A binder for this site on the YjcQ protein had to cover exposed tyrosines and aliphatic side chains while accommodating the lysines and glutamates among them. On such a mixed, largely helical surface, burying nonpolar atoms is favorable, but burying a charge without a partner is costly.

The target sequence was: MAQNDYFVIVYQVLKYLYECLKKGEKPEACYLTASAYNIPENYWQYIILSLITEEYVKGIAVNHTKDGVLLGDLPDAIITPKGISYLFENSLIEKAKRTLKDVKEMVPFV

The starting binder, a nanobody, was: QVQLVESGGGLVQPGGSLRLSCAASGRGFSLAMINWVRQPPGKGLEWVSGILFDDGFTVYADSVEGRFTIIRDNDKKMVYLQMTSLKTEDTAVYYCAKDKGLFSGSGGSFESEGQGTQVTVSS

Here is the predicted structure of the unmutated complex.
């Protein structure tokens, strides 16, 4: 699993949910998709499941099937107080910034 | 779909300052990572700086860190690049660009490049 971009996506998702919470607004589905983050669907589901498992996000149903995990409606997601605390940890912020800088500087544009 | 238009380029002397502007239109600006990229004469595109959200999540290439500041105003749909201590190697066409999706982890795809704005640093 590509851990480097993991923390950037986690930061983006938690920050978006936190802004929605502060405004009293329900998250929009179009901002909670694998395509919004330009990643494969399986990786997106792993990230969302990890946020739920770590109790950073609640409100999404999790159904375990023989073919994998089925997630409920992502716009029902609510960031938890534990998720807010994590969002503002210096370690998460610095990992996300470092990852992003390394990716941008290392990949040539064509 | 976000459209981005750059302006503010010009001719400056080494050590000078210049502020570039990026005006956005369309949907999704507030969540997109907005980047400045530049193309020096005869060379490929080089990433300069990026900003995510308008709360100070900024990143800079090593070559410009400490000299350039990226600023975002979501209410006005504007991004700025404040450049100071300019050097001749900063001469380039500067583009304001959105990553495809919200994050470009696999690298290099930019959406909605404008015509760019020329910055020339010369004695």
């Amino acid at each position: 699993m590509a851990q480097n971009d993991y923390f950037v996506i986690v930061y983006q998702v938690l920050k978006y949910l936190y802004e929605c919470l502060k405004k009293g607004e329900k998250p929009e589905a179009c901002y909670l998709t694998a395509s919004a983050y330009n990643i494969p669907e399986n990786y997106w589901q792993y990230i969302i499941l990890s946020l739920i498992t770590e109790e950073y996000v609640k409100g999404i149903a999790v159904n375990h099937t023989k073919d994998g995990v089925l997630l409920g409606d992502l716009p029902d997601a609510i960031i938890t107080p534990k998720g807010i605390s994590y969002l503002f940890e210096n370690s998460l912020i610095e990992k996300a910034k470092r990852t992003l800088k390394d990716v941008k500087e290392m990949v040539p544009f064509v | 779909q976000v459209q981005l238009v750059e302006s503010g380029g010009g001719l400056v002397q080494p050590g000078g300052s210049l502020r570039l502007s990026c005006a956005a239109s369309g949907r999704g600006f507030s969540l997109a990572m907005i980047n400045w990229v530049r193309q020096p004469p005869g060379k490929g595109l080089e990433w300069v700086s990026g900003i995510l959200f308008d709360d100070g999540f900024t990143v800079y290439a090593d070559s410009v860190e400490g000299r350039f500041t990226i600023i975002r105003d979501n209410d006005k749909k504007m991004v700025y690049l404040q450049m100071t201590s300019l050097k001749t190697e900063d001469t380039a066409v500067y583009y304001c660009a959105k990553d495809k999706g919200l994050f470009s982890g696999s690298g290099g795809s930019f959406e909605s490049e404008g015509q760019g704005t020329q910055v020339t640093v010369s004695s």

Residues are numbered sequentially along each chain, without an antibody scheme. All structures and binding outcomes were computed, with no experimental measurement.

In the starting model, binder F53 and F57 lay against target Y11, and binder L102 against target A36 and Y37. Binder carboxylates paired with target K15, K101 and K104. Each trial modified the baseline, meaning the best design up to that point.

In trial 1, F53L was predicted to be severely damaging. The phenylalanine had rested on target Y11, Q12 and K15, and with leucine no reliable complex emerged. The smaller, branched side chain probably could not replace the ring's broad contact, and it offered no polar interaction in exchange.

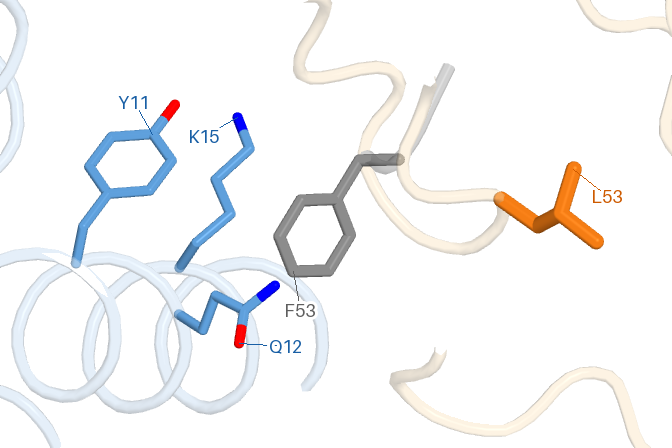
F53L is shown beside target Y11, Q12 and K15, with the old side chain gray, the new one orange and target residues blue. These views use one predicted model apiece and draw its polar contacts as dashes; the text goes by what most predictions agree on, which may be fewer bonds.

Trial 2 combined R27L and F103Q, and predicted affinity rose. Binder position 27 gave up a salt bridge to target E28 and kept no persistent contact. Position 103 moved from target D5 and V8 to Y37 and N38, where an amide may suit the polar surroundings. This trial alone could credit neither substitution, and both entered the baseline.

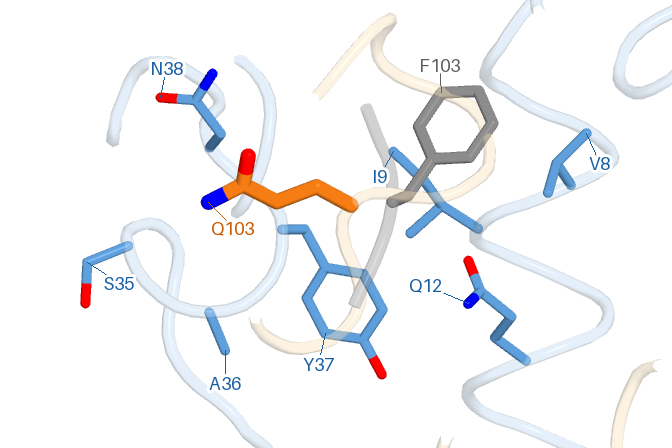
F103Q is shown near target V8, Y37 and N38.

With F53W in trial 3, predicted affinity fell. Tryptophan kept target K15 but exchanged Y11 and Q12 for Y16 and E19, while binder F57 lost target I93. The larger ring apparently did not fit where phenylalanine had sat.

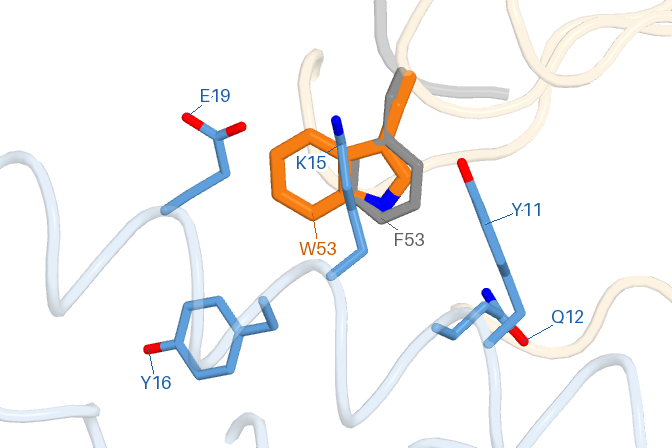
F53W is shown with target Y11, Q12, K15, Y16 and E19.

Trial 4, L31F, brought a large predicted loss. Both side chains touched target Y16 and Y31, but the nanobody shifted, and its L102 lost contact with target Y31 and backbone hydrogen bonds to target Q12 and A36. Extra bulk at one position seems to have displaced a neighboring loop.

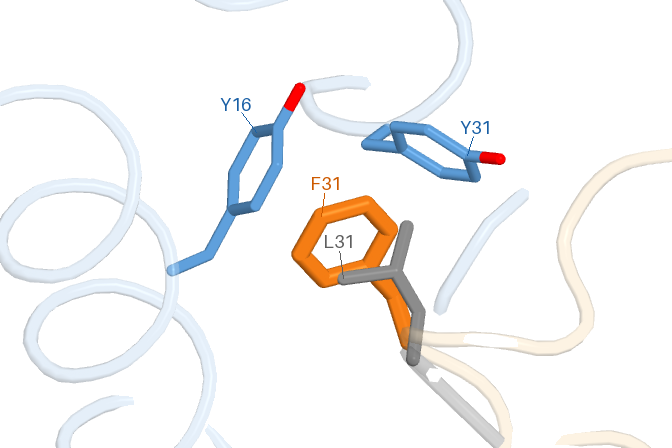
L31F is shown against target Y16 and Y31.

In trial 5, D55G was predicted to impair binding greatly. The aspartate had lain against target K15 and formed a salt bridge with it, whereas the variant could not be placed with confidence. Glycine removed the charge and may also have loosened the loop.

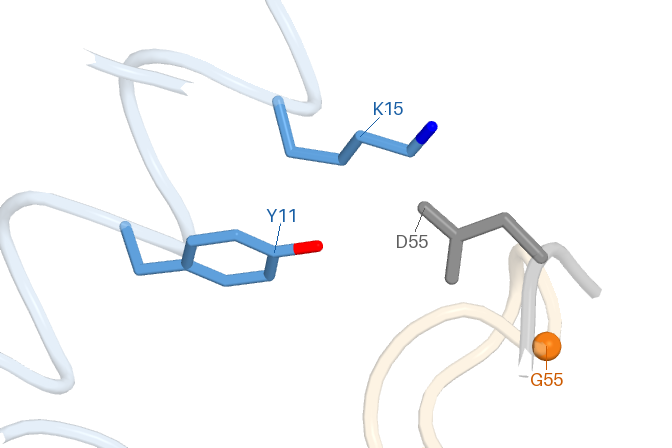
D55G is overlaid on the earlier pose beside target Y11 and K15.

Trial 6 paired L102G with G108R, and predicted affinity fell sharply. Binder L102 had contacted target Y31, A36 and Y37, while G108 only grazed target V107. No dependable arrangement remained. Lost nonpolar contact, a bulky cation near a lysine-rich surface, or both could have been responsible.

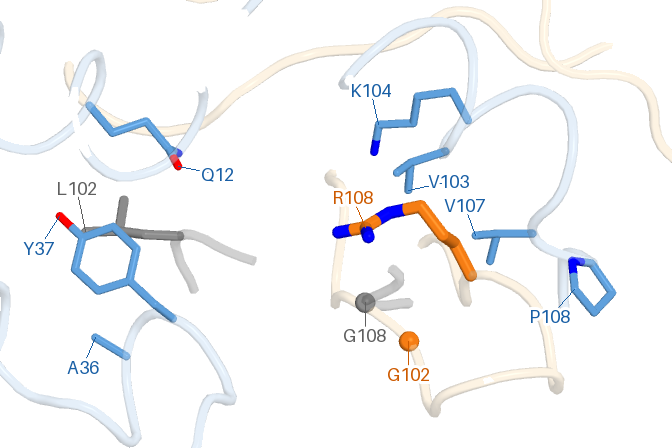
L102G and G108R are overlaid on the earlier pose near target A36, Y37, K104 and V107.

The reversal L27R in trial 7 produced a large predicted loss. Neither residue held a steady target contact, so the original salt bridge did not return. The nanobody shifted, and its F53 lost target Q12. Leucine was therefore preferred when binder Q103 was present, although direct contacts did not explain why.

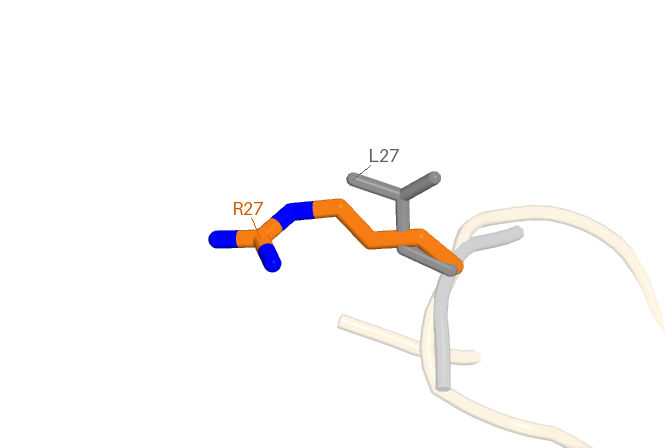
L27R is shown with no target residue near enough to draw.

Trial 8, D99Q, was predicted to be strongly damaging. A salt bridge to target K104 became a hydrogen bond from a neutral amide. Binder L102 also lost its hold on target Q12 and Y31, and binder F57 lost target I93. New contacts with target Y37 and V8 did not compensate, suggesting that the charge pair helped position the wider interface.

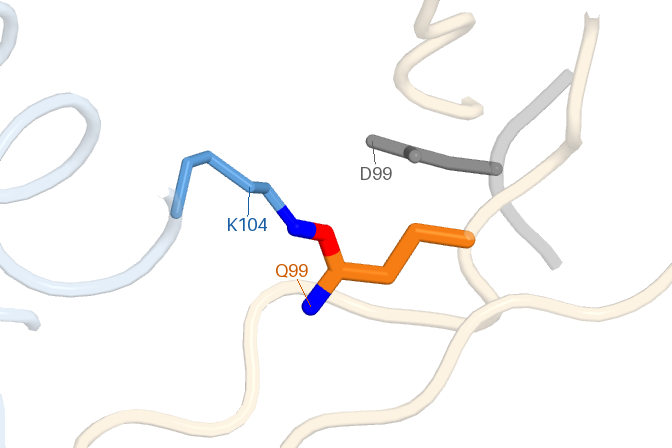
D99Q is shown facing target K104.

In trial 9, F57Q and G105Y together caused a steep fall in predicted affinity. Binder F57 had covered target Y11, I93, A96, K97 and L100, while G105 lightly brushed target D5, V8 and V103. The variant gave no trustworthy complex. A polar amide on the nonpolar patch and crowding by tyrosine were both plausible causes.

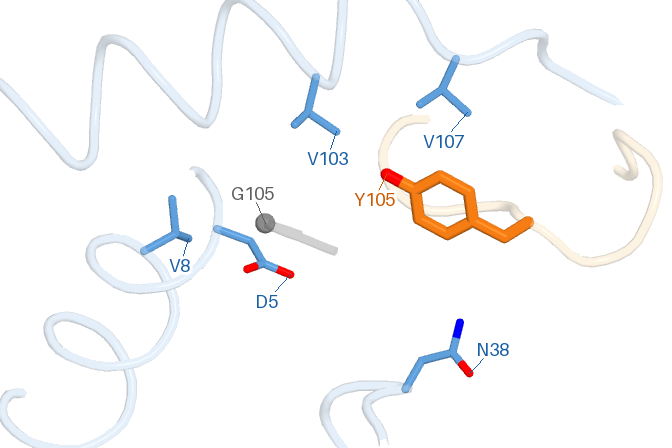
G105Y is overlaid on the earlier pose among target D5, V8, N38, V103 and V107.

Trial 10, L102N, was predicted to impair binding severely. Leucine's packing and its backbone hydrogen bonds to target Q12 and A36 gave way to a glancing contact with target N38. The nanobody moved, and its F57 lost target I93. Asparagine, although similar in size, was probably too polar to settle against the target's tyrosines.

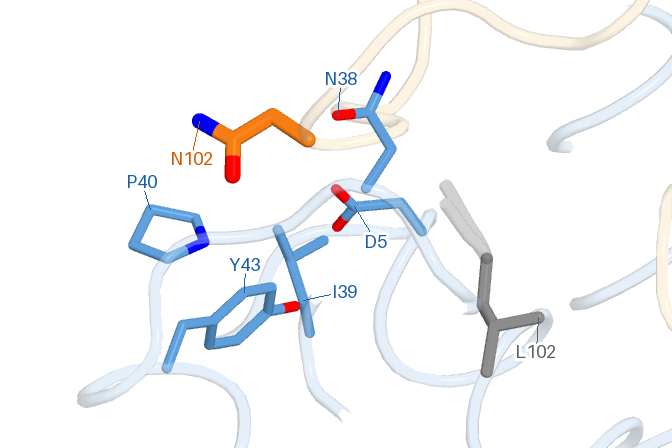
L102N is shown near target D5, N38 and Y43, with the old binder overlaid on the new pose.

A large predicted loss followed D55Q in trial 11. The salt bridge to target K15 was no longer possible, and the binding mode became uncertain. Since a polar amide served no better than glycine, the charge or short geometry of aspartate appeared to matter.

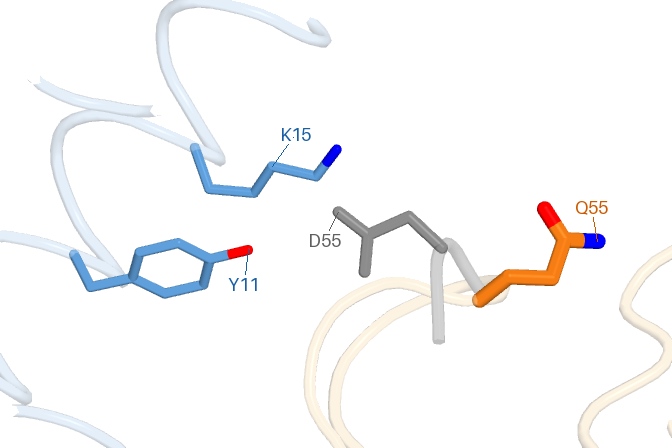
D55Q is overlaid on the earlier pose near target Y11 and K15.

In trial 12, G56D was predicted to be highly damaging. Glycine had only skimmed target K97, and despite that nearby positive charge, the aspartate variant found no convincing placement. The loop may require glycine's small size or backbone freedom.

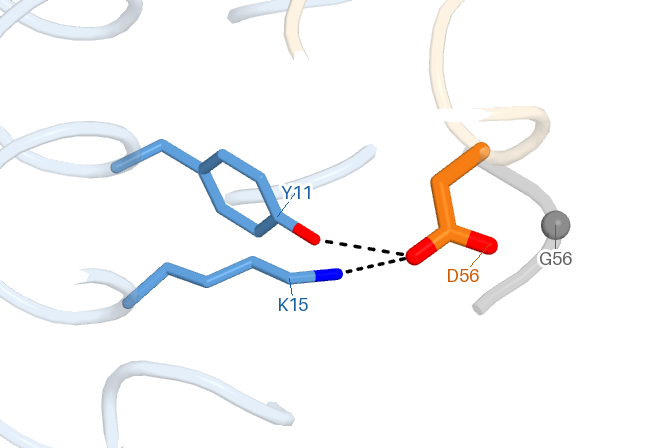
G56D is shown with target Y11 and K15.

Trial 13, F57M, was predicted to be advantageous. Methionine retained target Y11, I93, K97 and L100 but not A96, and binder L52 lost target Y11. The contacts alone did not explain the gain, though a flexible nonpolar chain may fit this patch more comfortably than a rigid ring. F57M joined the baseline.

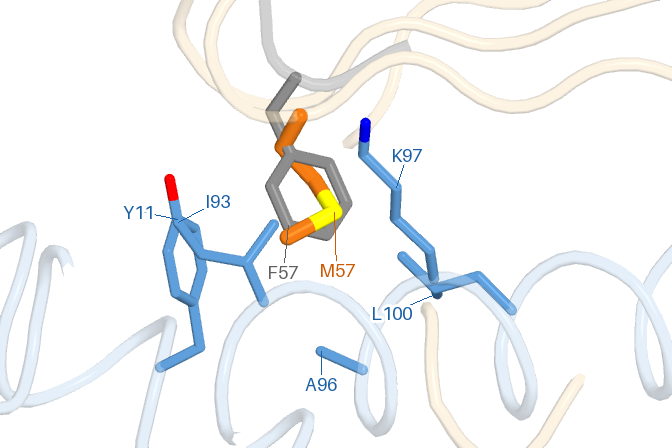
F57M is shown against target Y11, I93, A96, K97 and L100.

With V59T in trial 14, predicted affinity fell steeply. Valine had touched target K97 and L100, and the variant yielded no reliable complex. Threonine has nearly the same shape but replaces a methyl with a hydroxyl, so the likely cost was burying a polar group against hydrocarbon.

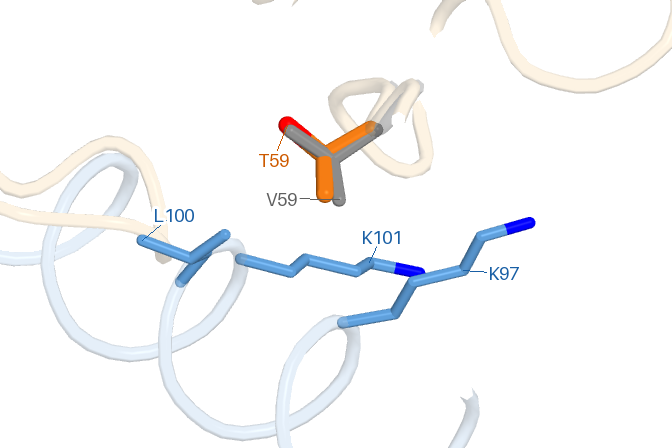
V59T is overlaid on the earlier pose beside target K97, L100 and K101.

Trial 15 combined G101E and S104G, which were predicted to impair binding. Binder position 101 went from grazing target A36 to lying against N38, which binder Q103 no longer touched. Position 104 lost faint contacts with target L100, V103 and K104, keeping only Q12. Competition for N38 or a looser loop could each have contributed.

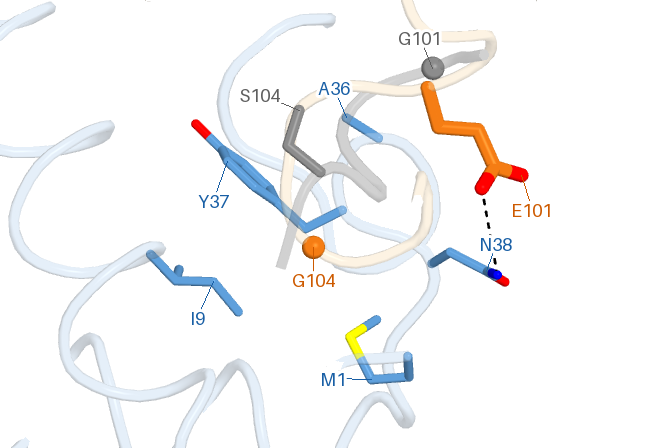
G101E and S104G are shown near target A36, Y37 and N38, with the old binder overlaid on the new pose.

In trial 16, F53D with L102F gave a predicted loss. Aspartate lost target Q12 but formed a hydrogen bond to Y11 and a salt bridge to K15. Binder F102 preserved both backbone hydrogen bonds and contact with target Y31 and Y37, though it no longer packed against A36. These new and retained interactions may explain why the loss was not large, but the two effects could not be separated.

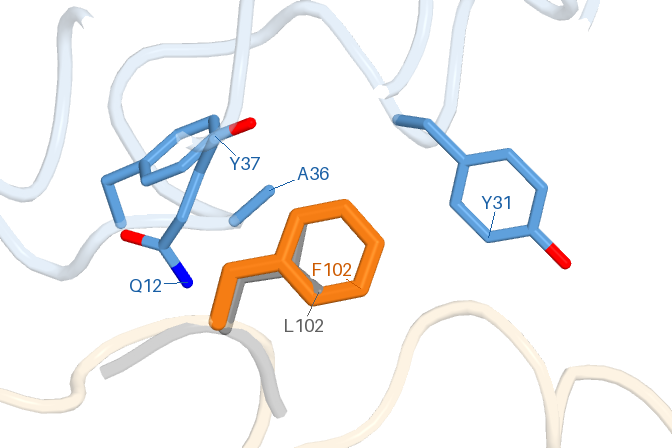
L102F is shown with target Q12, Y31, A36 and Y37.

Trial 17, L31Y with M57Y, was predicted to be very damaging. Binder L31 had rested on target Y16 and Y31, and M57 on the patch around target I93 and L100. The variant had no well-defined placement. Crowding at binder position 31 would agree with L31F, but either tyrosine could have contributed.

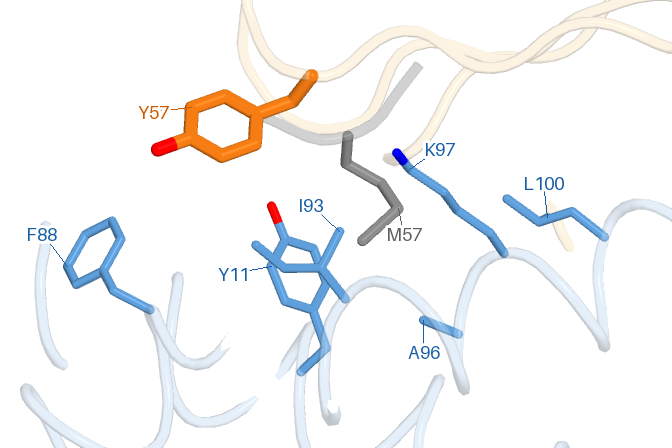
M57Y is shown among target Y11, I93, K97 and L100.

The best design came from trial 13 and carried R27L, F57M and F103Q. Its predicted gain over the start was large, and its interface was modelled with moderate confidence.

Its sequence was: QVQLVESGGGLVQPGGSLRLSCAASGLGFSLAMINWVRQPPGKGLEWVSGILFDDGMTVYADSVEGRFTIIRDNDKKMVYLQMTSLKTEDTAVYYCAKDKGLQSGSGGSFESEGQGTQVTVSS

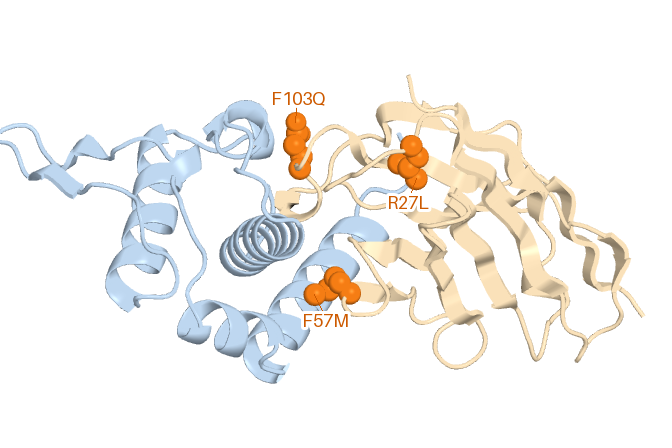
The final complex is shown with the target pale blue, the binder pale orange and the substituted side chains as orange spheres.

Overall, the predictions favored nonpolar side chains of well-matched size. These were binder L31 against target Y16 and Y31, binder F53 against target Y11, Q12 and K15, and binder M57 and V59 against target K97 and L100. Binder L102 combined packing on target Y31 and Y37 with backbone hydrogen bonds to Q12 and A36. Binder L27 was preferred to arginine without a steady contact, while Q103 was retained with no separate evidence of benefit.

Around this core, the predictions favored carboxylates near the target's lysines. Binder D99 paired with K104, and the untested D62 and E65 with K101. Aspartate was preferred at binder position 55, although its neighbor D54 held the salt bridge to target K15 in the final model. The changes to avoid, by these predictions, were neutralizing binder D55 or D99, placing polar groups at 59 or 102, enlarging 31, resizing the side chain at 53, and replacing G56 with aspartate.